Building a Nanobody Against the Immunity Protein CdiI

The target is CdiI, a ribonuclease toxin immunity protein from Gammaproteobacteria, and the binder is a nanobody, with residues numbered sequentially along each chain as shown.

Target sequence: MSDNFRVVLDDKFLPVQVFFNAIPDRRFIDTLMAFESGSGAGFNDACCSFPGEEEFDEEPLTGVEFAIKDEKVVIGSQDFLWVLEKACKAYLDDYPSMADQIAELLPKIRAKVSSLI

Starting binder: DVQLVESGGGSVQAGGSLRLSCAASGKTSDIYQMGWFRQAPGKEREGVAAGRRSSGRTYYADSVKGRFTVSLDNAENTVYLQMNSLKPEDTALYYCAAIDWSTSAVFIVSFWDYWGQGTQVTVSS

Backbone model:
């Protein structure tokens, strides 16, 4: 774990916390671009999945699923966007030059996530 | 540091079949997904098929669904592309690619870090 956490959440949301803190800095914008296209991402054992990404033998997702190995939690669009905005704020503390690009991406991600949930 | 080497390209008549192979070497434990892209003369590089190593999940471009099959051999760090019912529009330079993260947005070319040199597939009418 990095000493410089992007987000800190209640224990029941550990998979969400681990995912956003696991995104390498060089992959942060790429991850937002994947979210814009309705796709989750995975970094080592931490991953997130959007509705429609289920395997053919899995239950349909009703929100964004975050997992660390076998530990899973599903959150709704409002909670997802809230955590995403906190992670973006933390990223921008280190990379302020990316502010315009993130400002362009966030409304598109909001529209995509709202359409899927 | 990952190296990718393609093989199996060639010339075939329309309706024929070819099987491409791509072997990865180096830091192969960093590879989470492997896939195939292609580029025809005068066109942009486009995704063809990809596989996720952890789950075996596969992804296909609409233009190749039902004709092409991607498969992975994790023990040999190798990805295959079985191409059946080939058409002249499948003529292209085929590239193997690999990435160190997972995403279902597999057709975004800029997401892929490691590339082979390509193997030519030519389908004559």
């Amino acid at each position: 774990m990095s000493d410089n956490f992007r987000v800190v959440l209640d224990d029941k949301f550990l998979p969400v916390q681990v995912f956003f803190n696991a995104i390498p800095d060089r992959r942060f914008i790429d991850t937002l671009m994947a979210f814009e296209s309705g796709s989750g991402a995975g970094f080592n054992d931490a991953c997130c999945s959007f509705p429609g990404e289920e395997e053919f033998d899995e239950e349909p997702l009703t929100g964004v699923e975050f997992a660390i190995k076998d530990e899973k939690v599903v959150i709704g669009s409002q909670d997802f966007l809230w955590v995403l905005e906190k992670a973006c704020k933390a990223y921008l503390d280190d990379y302020p030059s990316m502010a315009d690009q993130i400002a362009e991406l966030l409304p598109k991600i909001r529209a995509k996530v709202s359409s899927l949930i | 540091d990952v190296q990718l080497v393609e093989s199996g390209g060639g010339s075939v008549q329309a309706g024929g079949s070819l099987r491409l192979s791509c072997a990865a070497s180096g830091k192969t434990s960093d590879i989470y997904q492997m896939g195939w892209f292609r580029q025809a003369p005068g066109k942009e590089r486009e995704g063809v098929a990809a596989g996720r190593r952890s789950s075996g999940r596969t992804y296909y471009a609409d233009s190749v669904k039902g004709r092409f099959t991607v498969s992975l051999d994790n023990a040999e760090n190798t990805v295959y592309l079985q191409m059946n019912s080939l058409k002249p529009e499948d003529t292209a330079l085929y590239y193997c690619a690999a990435i160190d993260w997972s995403t279902s947005a597999v057709f975004i070319v800029s997401f892929w870090d490691y590339w082979g040199q390509g193997t030519q597939v030519t389908v004559s009418s």

Every structure and every binding outcome in this talk was computed, not measured at the bench.

1. The first mutant carries two mutations, R57D in CDR2 and S104Q in CDR3. In the starting binder, R57 forms a salt bridge with the target's E55, packs against it, and hydrogen-bonds to the backbone of E53. S104 hydrogen-bonds to the target's S39 and E53. If R57D and S104Q are introduced into the binder together, binding to the target is predicted to weaken greatly. The model finds no pose it trusts, so there are no new contacts to read. One likely factor is charge: R57D puts an acid where the target already shows E53, E54 and E55. The pair can't tell us how much S104Q contributes. The starting binder remains the best design so far.

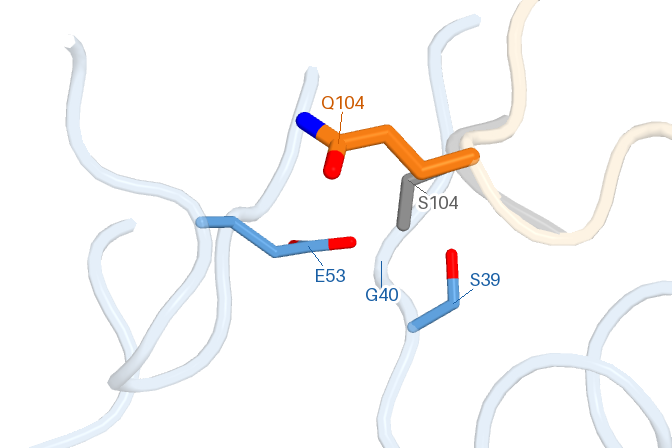
The S104Q mutation, old side chain in gray and new one in orange, with target residues S39, G40 and E53 in blue. Dashes in these pictures mark polar contacts in a single prediction; a bond that most other predictions lack is treated as absent in the text.

2. Next, two mutations near the end of CDR3: F111M and D113F. F111 packs against D30, M33 and A34 on a target helix, and D113 makes a salt bridge with the target's R27. It seems that F111M plus D113F, when placed in the best design so far, is strongly unfavorable to predicted binding. Again no reliable pose comes out. Phenylalanine at 113 has no charge to offer R27, which probably hurts, but the swap at 111 came along with it, so the blame can't be divided. The starting binder stays in place.

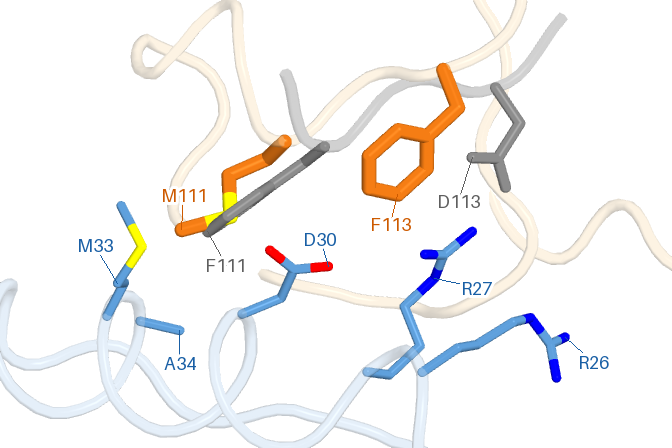
The F111M and D113F mutations beside target residues R26, R27, D30, M33 and A34.

3. Now S104L, on its own. This is the CDR3 serine that hydrogen-bonds to the target's S39 and E53, and leucine is larger and greasy. Predicted consequence of S104L: greatly weakened binding. The model can't settle on a pose, so the contacts don't show why. A reasonable guess is that the bulkier side chain doesn't fit here with the loop as it stands. We keep the serine.

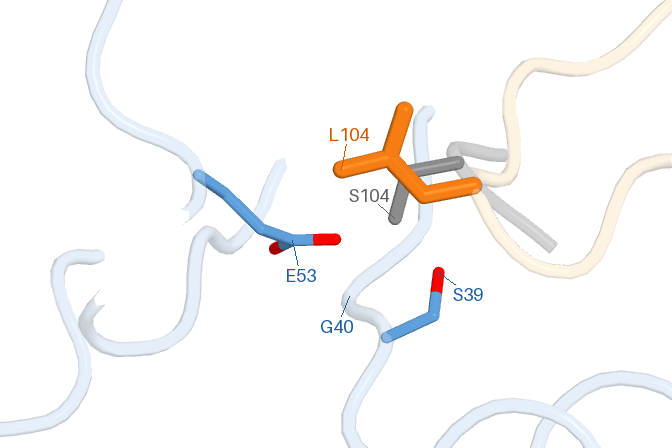
The S104L mutation beside target residues S39, G40 and E53.

4. This mutant has D100L, also in CDR3. D100 makes salt bridges with two arginines on the target's helix, R26 and R27. D100L predicted binding outlook: likely neutral. Leucine makes no lasting contact with the target, and nearby T103 loses its hydrogen bond to the backbone of G40. So a charged contact disappears with little predicted cost, and the likely reading is that this salt bridge adds little net binding in this design. With no gain to carry forward, D100 stays.

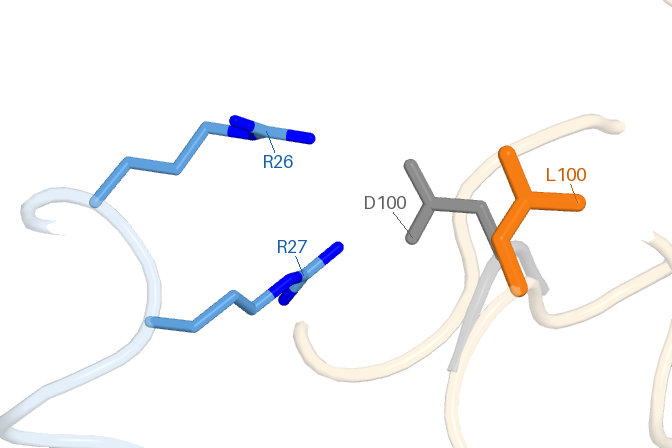
The D100L mutation beside target residues R26 and R27.

5. We move to CDR1 with Y32Q. Y32 both hydrogen-bonds to and packs against N44, in a loop of the target. The binder is altered by Y32Q, and its predicted grip on the target is thereby tightened. Q32 keeps a hydrogen bond to N44 but gives up the packing, and elsewhere A105 loses its backbone hydrogen bond to S39. On paper that is fewer contacts, so the list doesn't explain the gain. Glutamine's polar side chain is at least a natural partner for asparagine. Y32Q is carried forward, and the best design so far now has Q32.

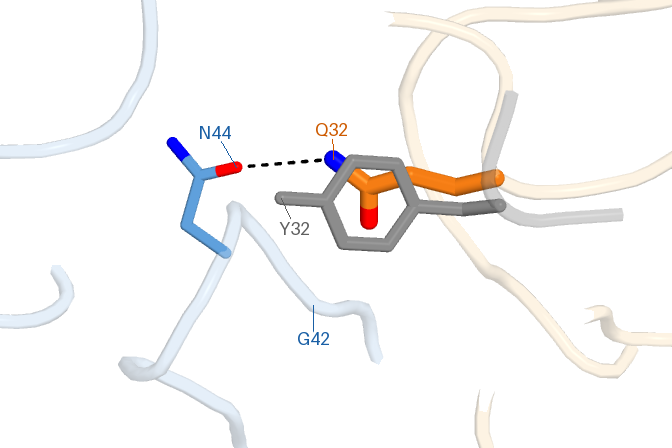
The Y32Q mutation beside target residues G42 and N44.

6. On that new background come I99F and D113F, both in CDR3. I99 only grazes the target's R27, while D113 holds R27 in a salt bridge. If I99F and D113F are introduced into the binder, binding to the target is predicted to weaken greatly. No dependable pose emerges. As before, an aromatic ring at 113 can't replace the acid's charge next to R27, a likely part of the problem, though I99F may share in it. The Q32 design stands.

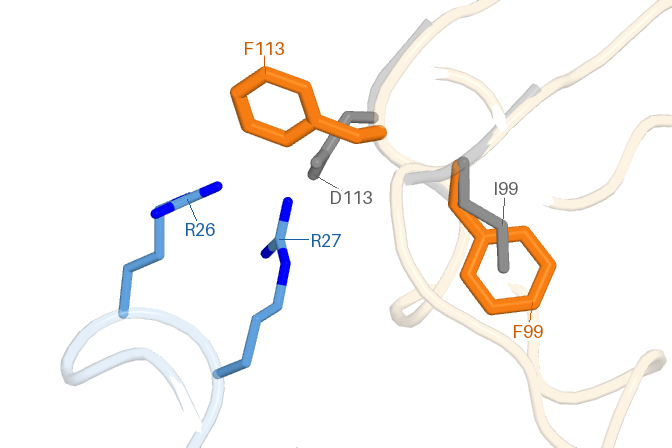
The I99F and D113F mutations beside target residues R26 and R27.

7. Here we have S54D in CDR2 together with S104L in CDR3. S54 has no lasting contact with the target at this stage, and S104 still hydrogen-bonds to S39 and E53. It seems that S54D with S104L, when placed in the best design so far, is strongly unfavorable to predicted binding. The model offers no pose worth interpreting. The bulk of leucine at 104 may again be a factor, but this mutant alone can't separate it from the new acid at 54. Both serines stay.

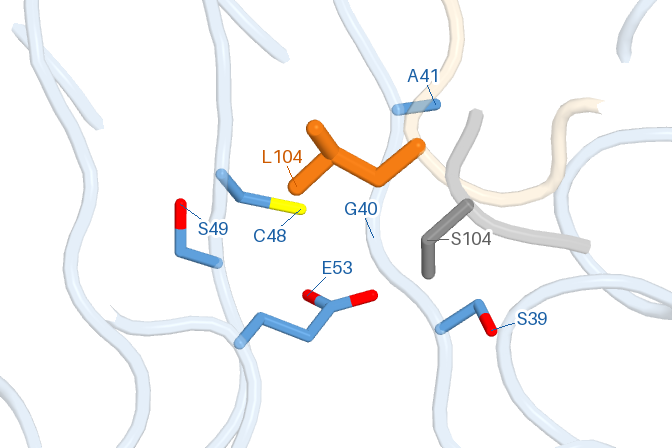
The S104L mutation beside target residues S39, G40, A41, C48, S49 and E53.

8. The next pair is I99L and F111H, again in CDR3. I99 lies lightly against R27, and F111 packs against D30, M33 and A34. Predicted consequence of I99L plus F111H: greatly weakened binding. There is no trustworthy pose. Histidine is more polar than phenylalanine and likely a poorer match for M33 and A34, but I99L hasn't been tested apart from it. Neither mutation is kept.

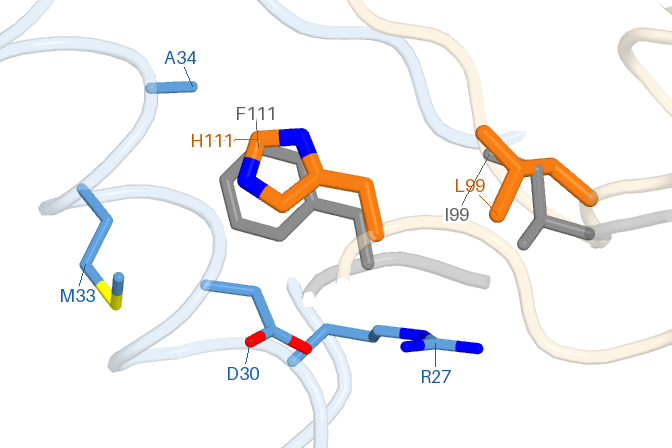
The I99L and F111H mutations beside target residues R27, D30, M33 and A34.

9. This mutant joins D100Q to S110F. D100 holds R26 and R27 through salt bridges, and S110 has no lasting target contact. D100Q plus S110F predicted binding outlook: likely negative, and by a wide margin. This time there are contacts to look at. Q100 just grazes R26, F110 packs against M33, and Q32 loses its hydrogen bond to N44. D100L cost little in the starting binder, so losing the salt bridges may not be the main trouble. The large ring at 110 could be disturbing the loop, but that is only an inference. The best design so far is unchanged.

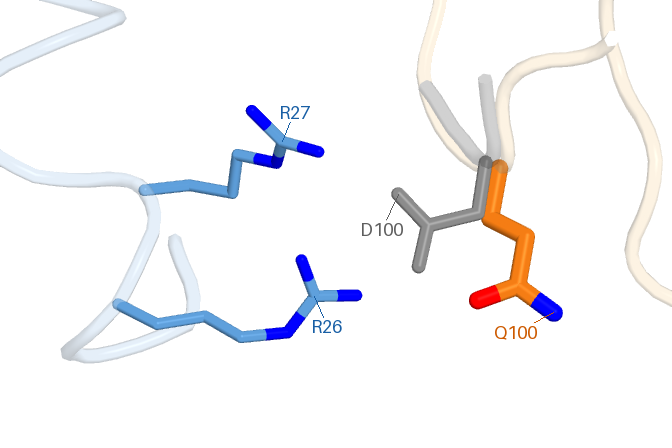
The D100Q mutation beside target residues R26 and R27.

10. Now a single small change, S102G. S102, in the middle of CDR3, pairs backbone to backbone with the target's G42, and its side chain also hydrogen-bonds to G42's backbone. The binder is altered by S102G, and its predicted grip on the target is thereby loosened, a plain loss rather than a collapse. G102 keeps the backbone pairing, and Q32 gains some packing on N44. What goes missing is the side-chain hydrogen bond, which glycine can't make, and that probably accounts for some of the loss. Serine stays at 102.

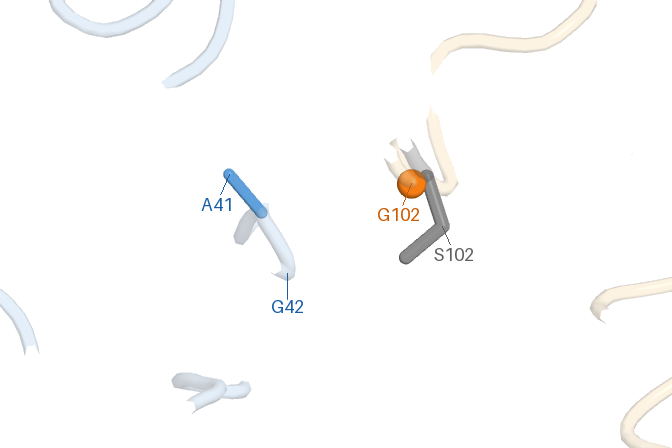
The S102G mutation beside target residues A41 and G42.

11. S104L returns, now alone on the Q32 background. S104 hydrogen-bonds to S39 and E53, just as it did at the start. If S104L is introduced into the binder, binding to the target is predicted to weaken greatly. Once more the model has no pose it can stand behind. Changing residue 32 evidently doesn't make room for leucine, and the likely obstacle is still its size within this loop. S104 is retained.

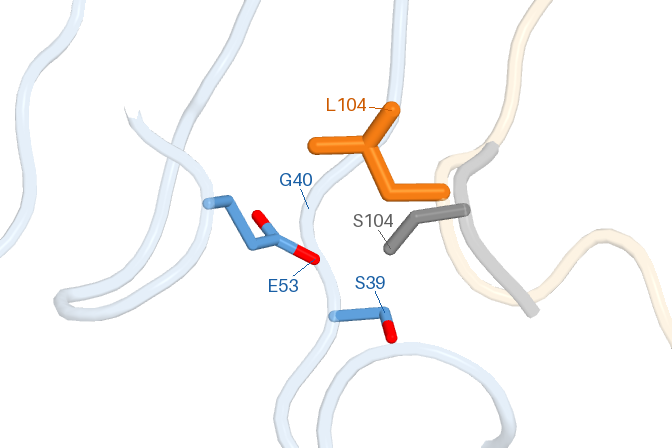
The S104L mutation, on the Q32 background, beside target residues S39, G40 and E53.

12. One position over is T103V. T103 hydrogen-bonds to the backbone of the target's G40. It seems that T103V, when placed in the best design so far, is inconsequential for predicted binding. V103 can't make that hydrogen bond and only brushes A34, S39, G40 and A41. In exchange, W101 packs against T31, and S104 and A105 each form a backbone hydrogen bond to S39. Those gains plausibly offset the loss. With no clear advantage, T103V isn't carried forward.

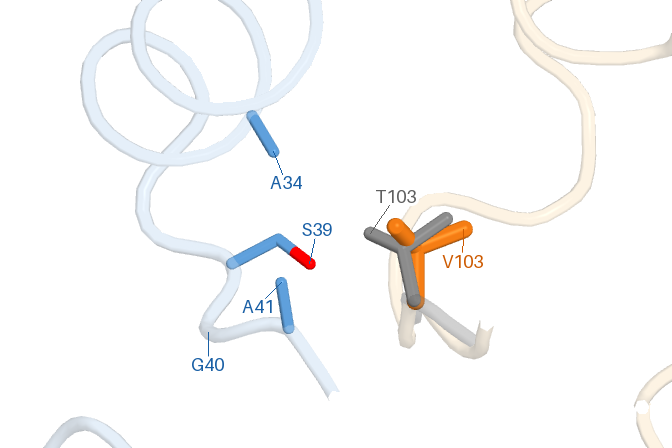
The T103V mutation beside target residues A34, S39, G40 and A41.

13. Next come S104R and V106Y. S104 has its hydrogen bonds to S39 and E53, and V106 has no lasting contact with the target. Predicted consequence of S104R plus V106Y: greatly weakened binding. No usable pose is found. Arginine might have been expected to like the acids around E53, so charge alone doesn't rescue this mutant. Two much larger side chains in one loop may simply be too much, and we can't say which matters more. The best design so far holds.

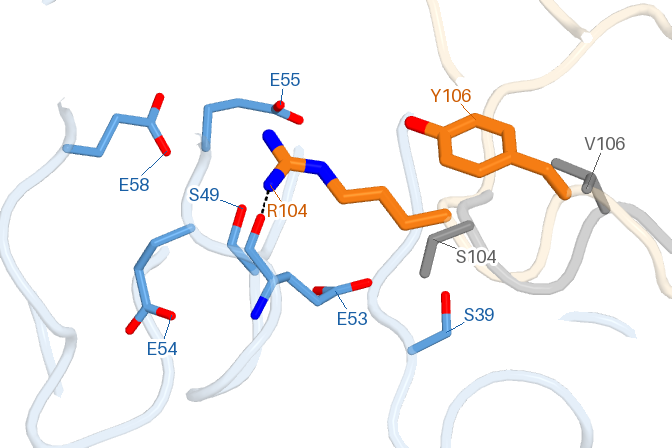
The S104R and V106Y mutations beside target residues S39, S49, E53, E54, E55 and E58.

14. Here S104A is paired with D113Q. S104 hydrogen-bonds to S39 and E53, and D113 makes a salt bridge with R27. S104A plus D113Q predicted binding outlook: likely neutral. A104 packs lightly against E53, and Q113 replaces the salt bridge with a hydrogen bond to R27. It appears that a small side chain is tolerated at 104 and a polar one at 113, even without the original contacts. Neither mutation is adopted.

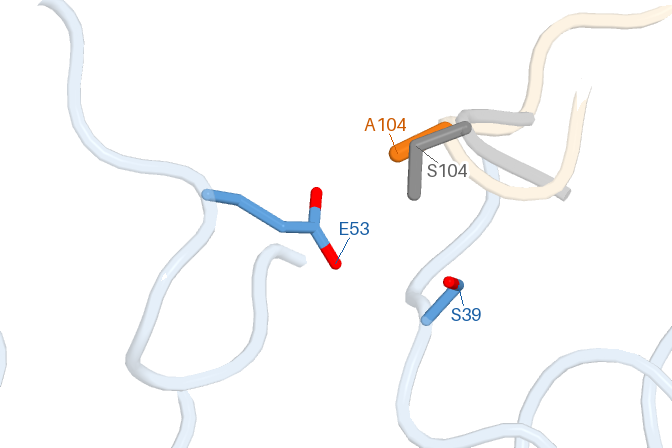
The S104A mutation beside target residues S39 and E53.

15. This mutant combines D100S with F111Y. D100 forms salt bridges with R26 and R27, and F111 packs against D30, M33 and A34. The binder is altered by D100S and F111Y, and its predicted grip on the target is thereby loosened severely. The pose is too uncertain to read. Tyrosine differs from phenylalanine by one hydroxyl, and that added polarity may sit badly near M33 and A34, but D100S clouds the picture. D100 and F111 both remain.

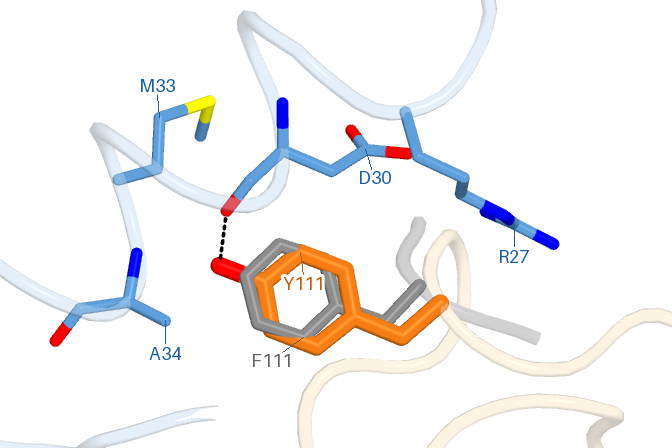
The F111Y mutation beside target residues R27, D30, M33 and A34.

16. Now T103V and S104L go in together. T103 hydrogen-bonds to the backbone of G40, and S104 to S39 and E53. If T103V and S104L are introduced into the binder, binding to the target is predicted to improve, and by a large amount. L104 packs against G40, A41, C47, S49 and E53, with backbone hydrogen bonds to S39 and G40. V103 still only grazes the target. Q32 now packs against F43 and N44, and R52 hydrogen-bonds to the backbone of N44. There are losses too: R57's salt bridge with E55, S102's side-chain hydrogen bond to G42, and F111's packing on D30. Leucine's greasy surface likely suits this patch once residue 103 is valine, since neither mutation alone gave a gain. Both are carried forward alongside Q32.

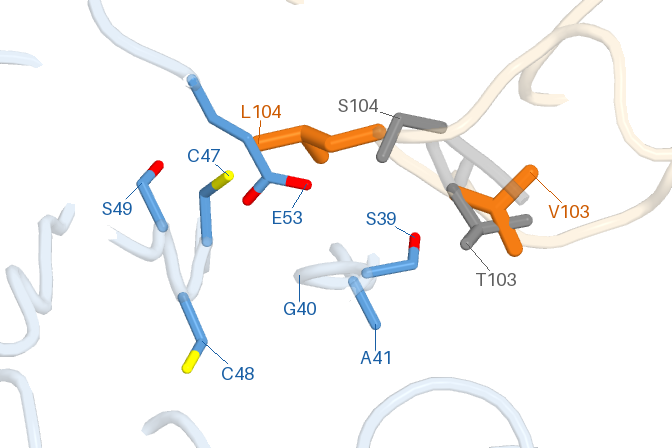
The T103V and S104L mutations beside target residues S39, G40, A41, C47, C48, S49 and E53.

17. Back to CDR2 for S54D, alone. In the new best design, S54 hydrogen-bonds to the backbone of the target's N44. It seems that S54D, when placed in the best design so far, is strongly unfavorable to predicted binding. The model loses its confident pose altogether. The likely reason is charge, because the new acid arrives close to the target's own D45. S54 stays.

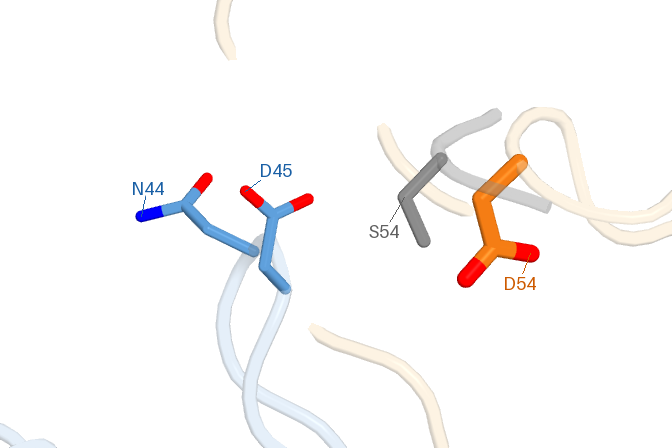
The S54D mutation beside target residues N44 and D45.

18. S54D appears again, now with S110G in CDR3. S54 has its hydrogen bond to N44's backbone, and S110 touches nothing on the target for long. Predicted consequence of S54D plus S110G: greatly weakened binding. Neither D54 nor G110 makes a lasting contact. Q32 loses its packing on F43 and N44, and R52 its hydrogen bond to N44, though R57 regains the salt bridge with E55. An acid near D45 is again the likely culprit, as S54D did similar harm alone. The best design so far is kept.

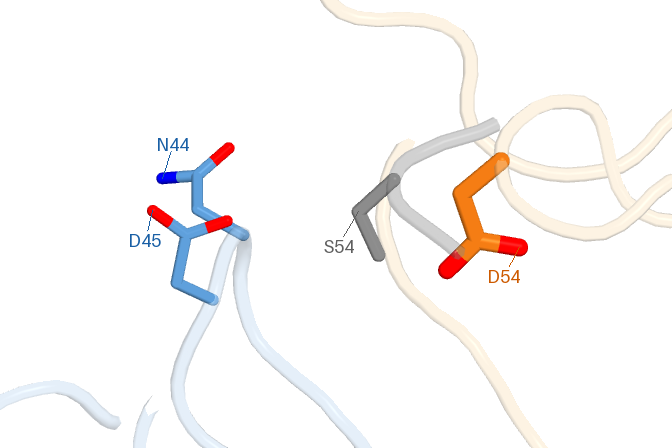
The S54D mutation, made alongside S110G, beside target residues N44 and D45.

The overall best is therefore the starting binder with Y32Q, T103V and S104L, predicted to bind far better than where we began.

Final binder: DVQLVESGGGSVQAGGSLRLSCAASGKTSDIQQMGWFRQAPGKEREGVAAGRRSSGRTYYADSVKGRFTVSLDNAENTVYLQMNSLKPEDTALYYCAAIDWSVLAVFIVSFWDYWGQGTQVTVSS

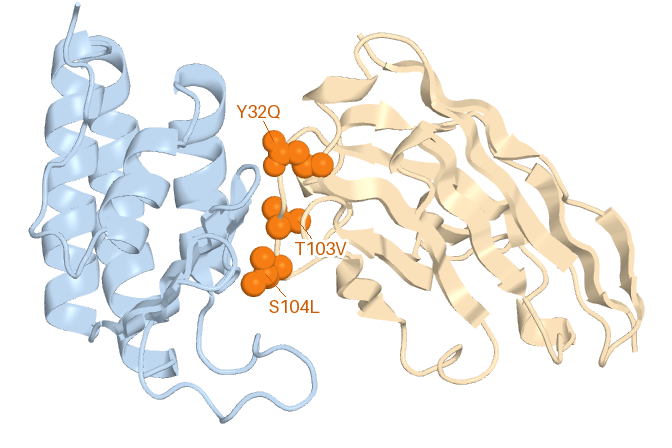
The whole final complex, target in pale blue and binder in pale orange, with the side chains that differ from the start shown as orange spheres.

So what does this target want from a binder? The predictions favor a CDR3 that lies along the target's S39 to G42, with backbone hydrogen bonds at 102, 104 and 105, and W101 packed among R27, D30, A34, A41 and F43. At 104 they favor leucine, but only with valine at 103. With threonine there, leucine fails every time, while alanine, tested alongside D113Q, is tolerated. At 102, serine beats glycine.

Around N44, they favor small or polar side chains: glutamine at 32, serine at 54, and arginine at 52. Avoid an acid at 54, which did badly in every test. Keeping arginine at 57, facing E53 to E55, looks sensible too, though its replacement was only tried with a second mutation.

Near R27, position 113 seems to want an acid or a polar group. Phenylalanine failed there twice, each time with a partner. The acid at 100 looks less critical, since leucine cost little in the starting binder. Phenylalanine at 111 is the safe choice: methionine, histidine and tyrosine all went with large predicted losses, but never alone, so that lesson stays tentative.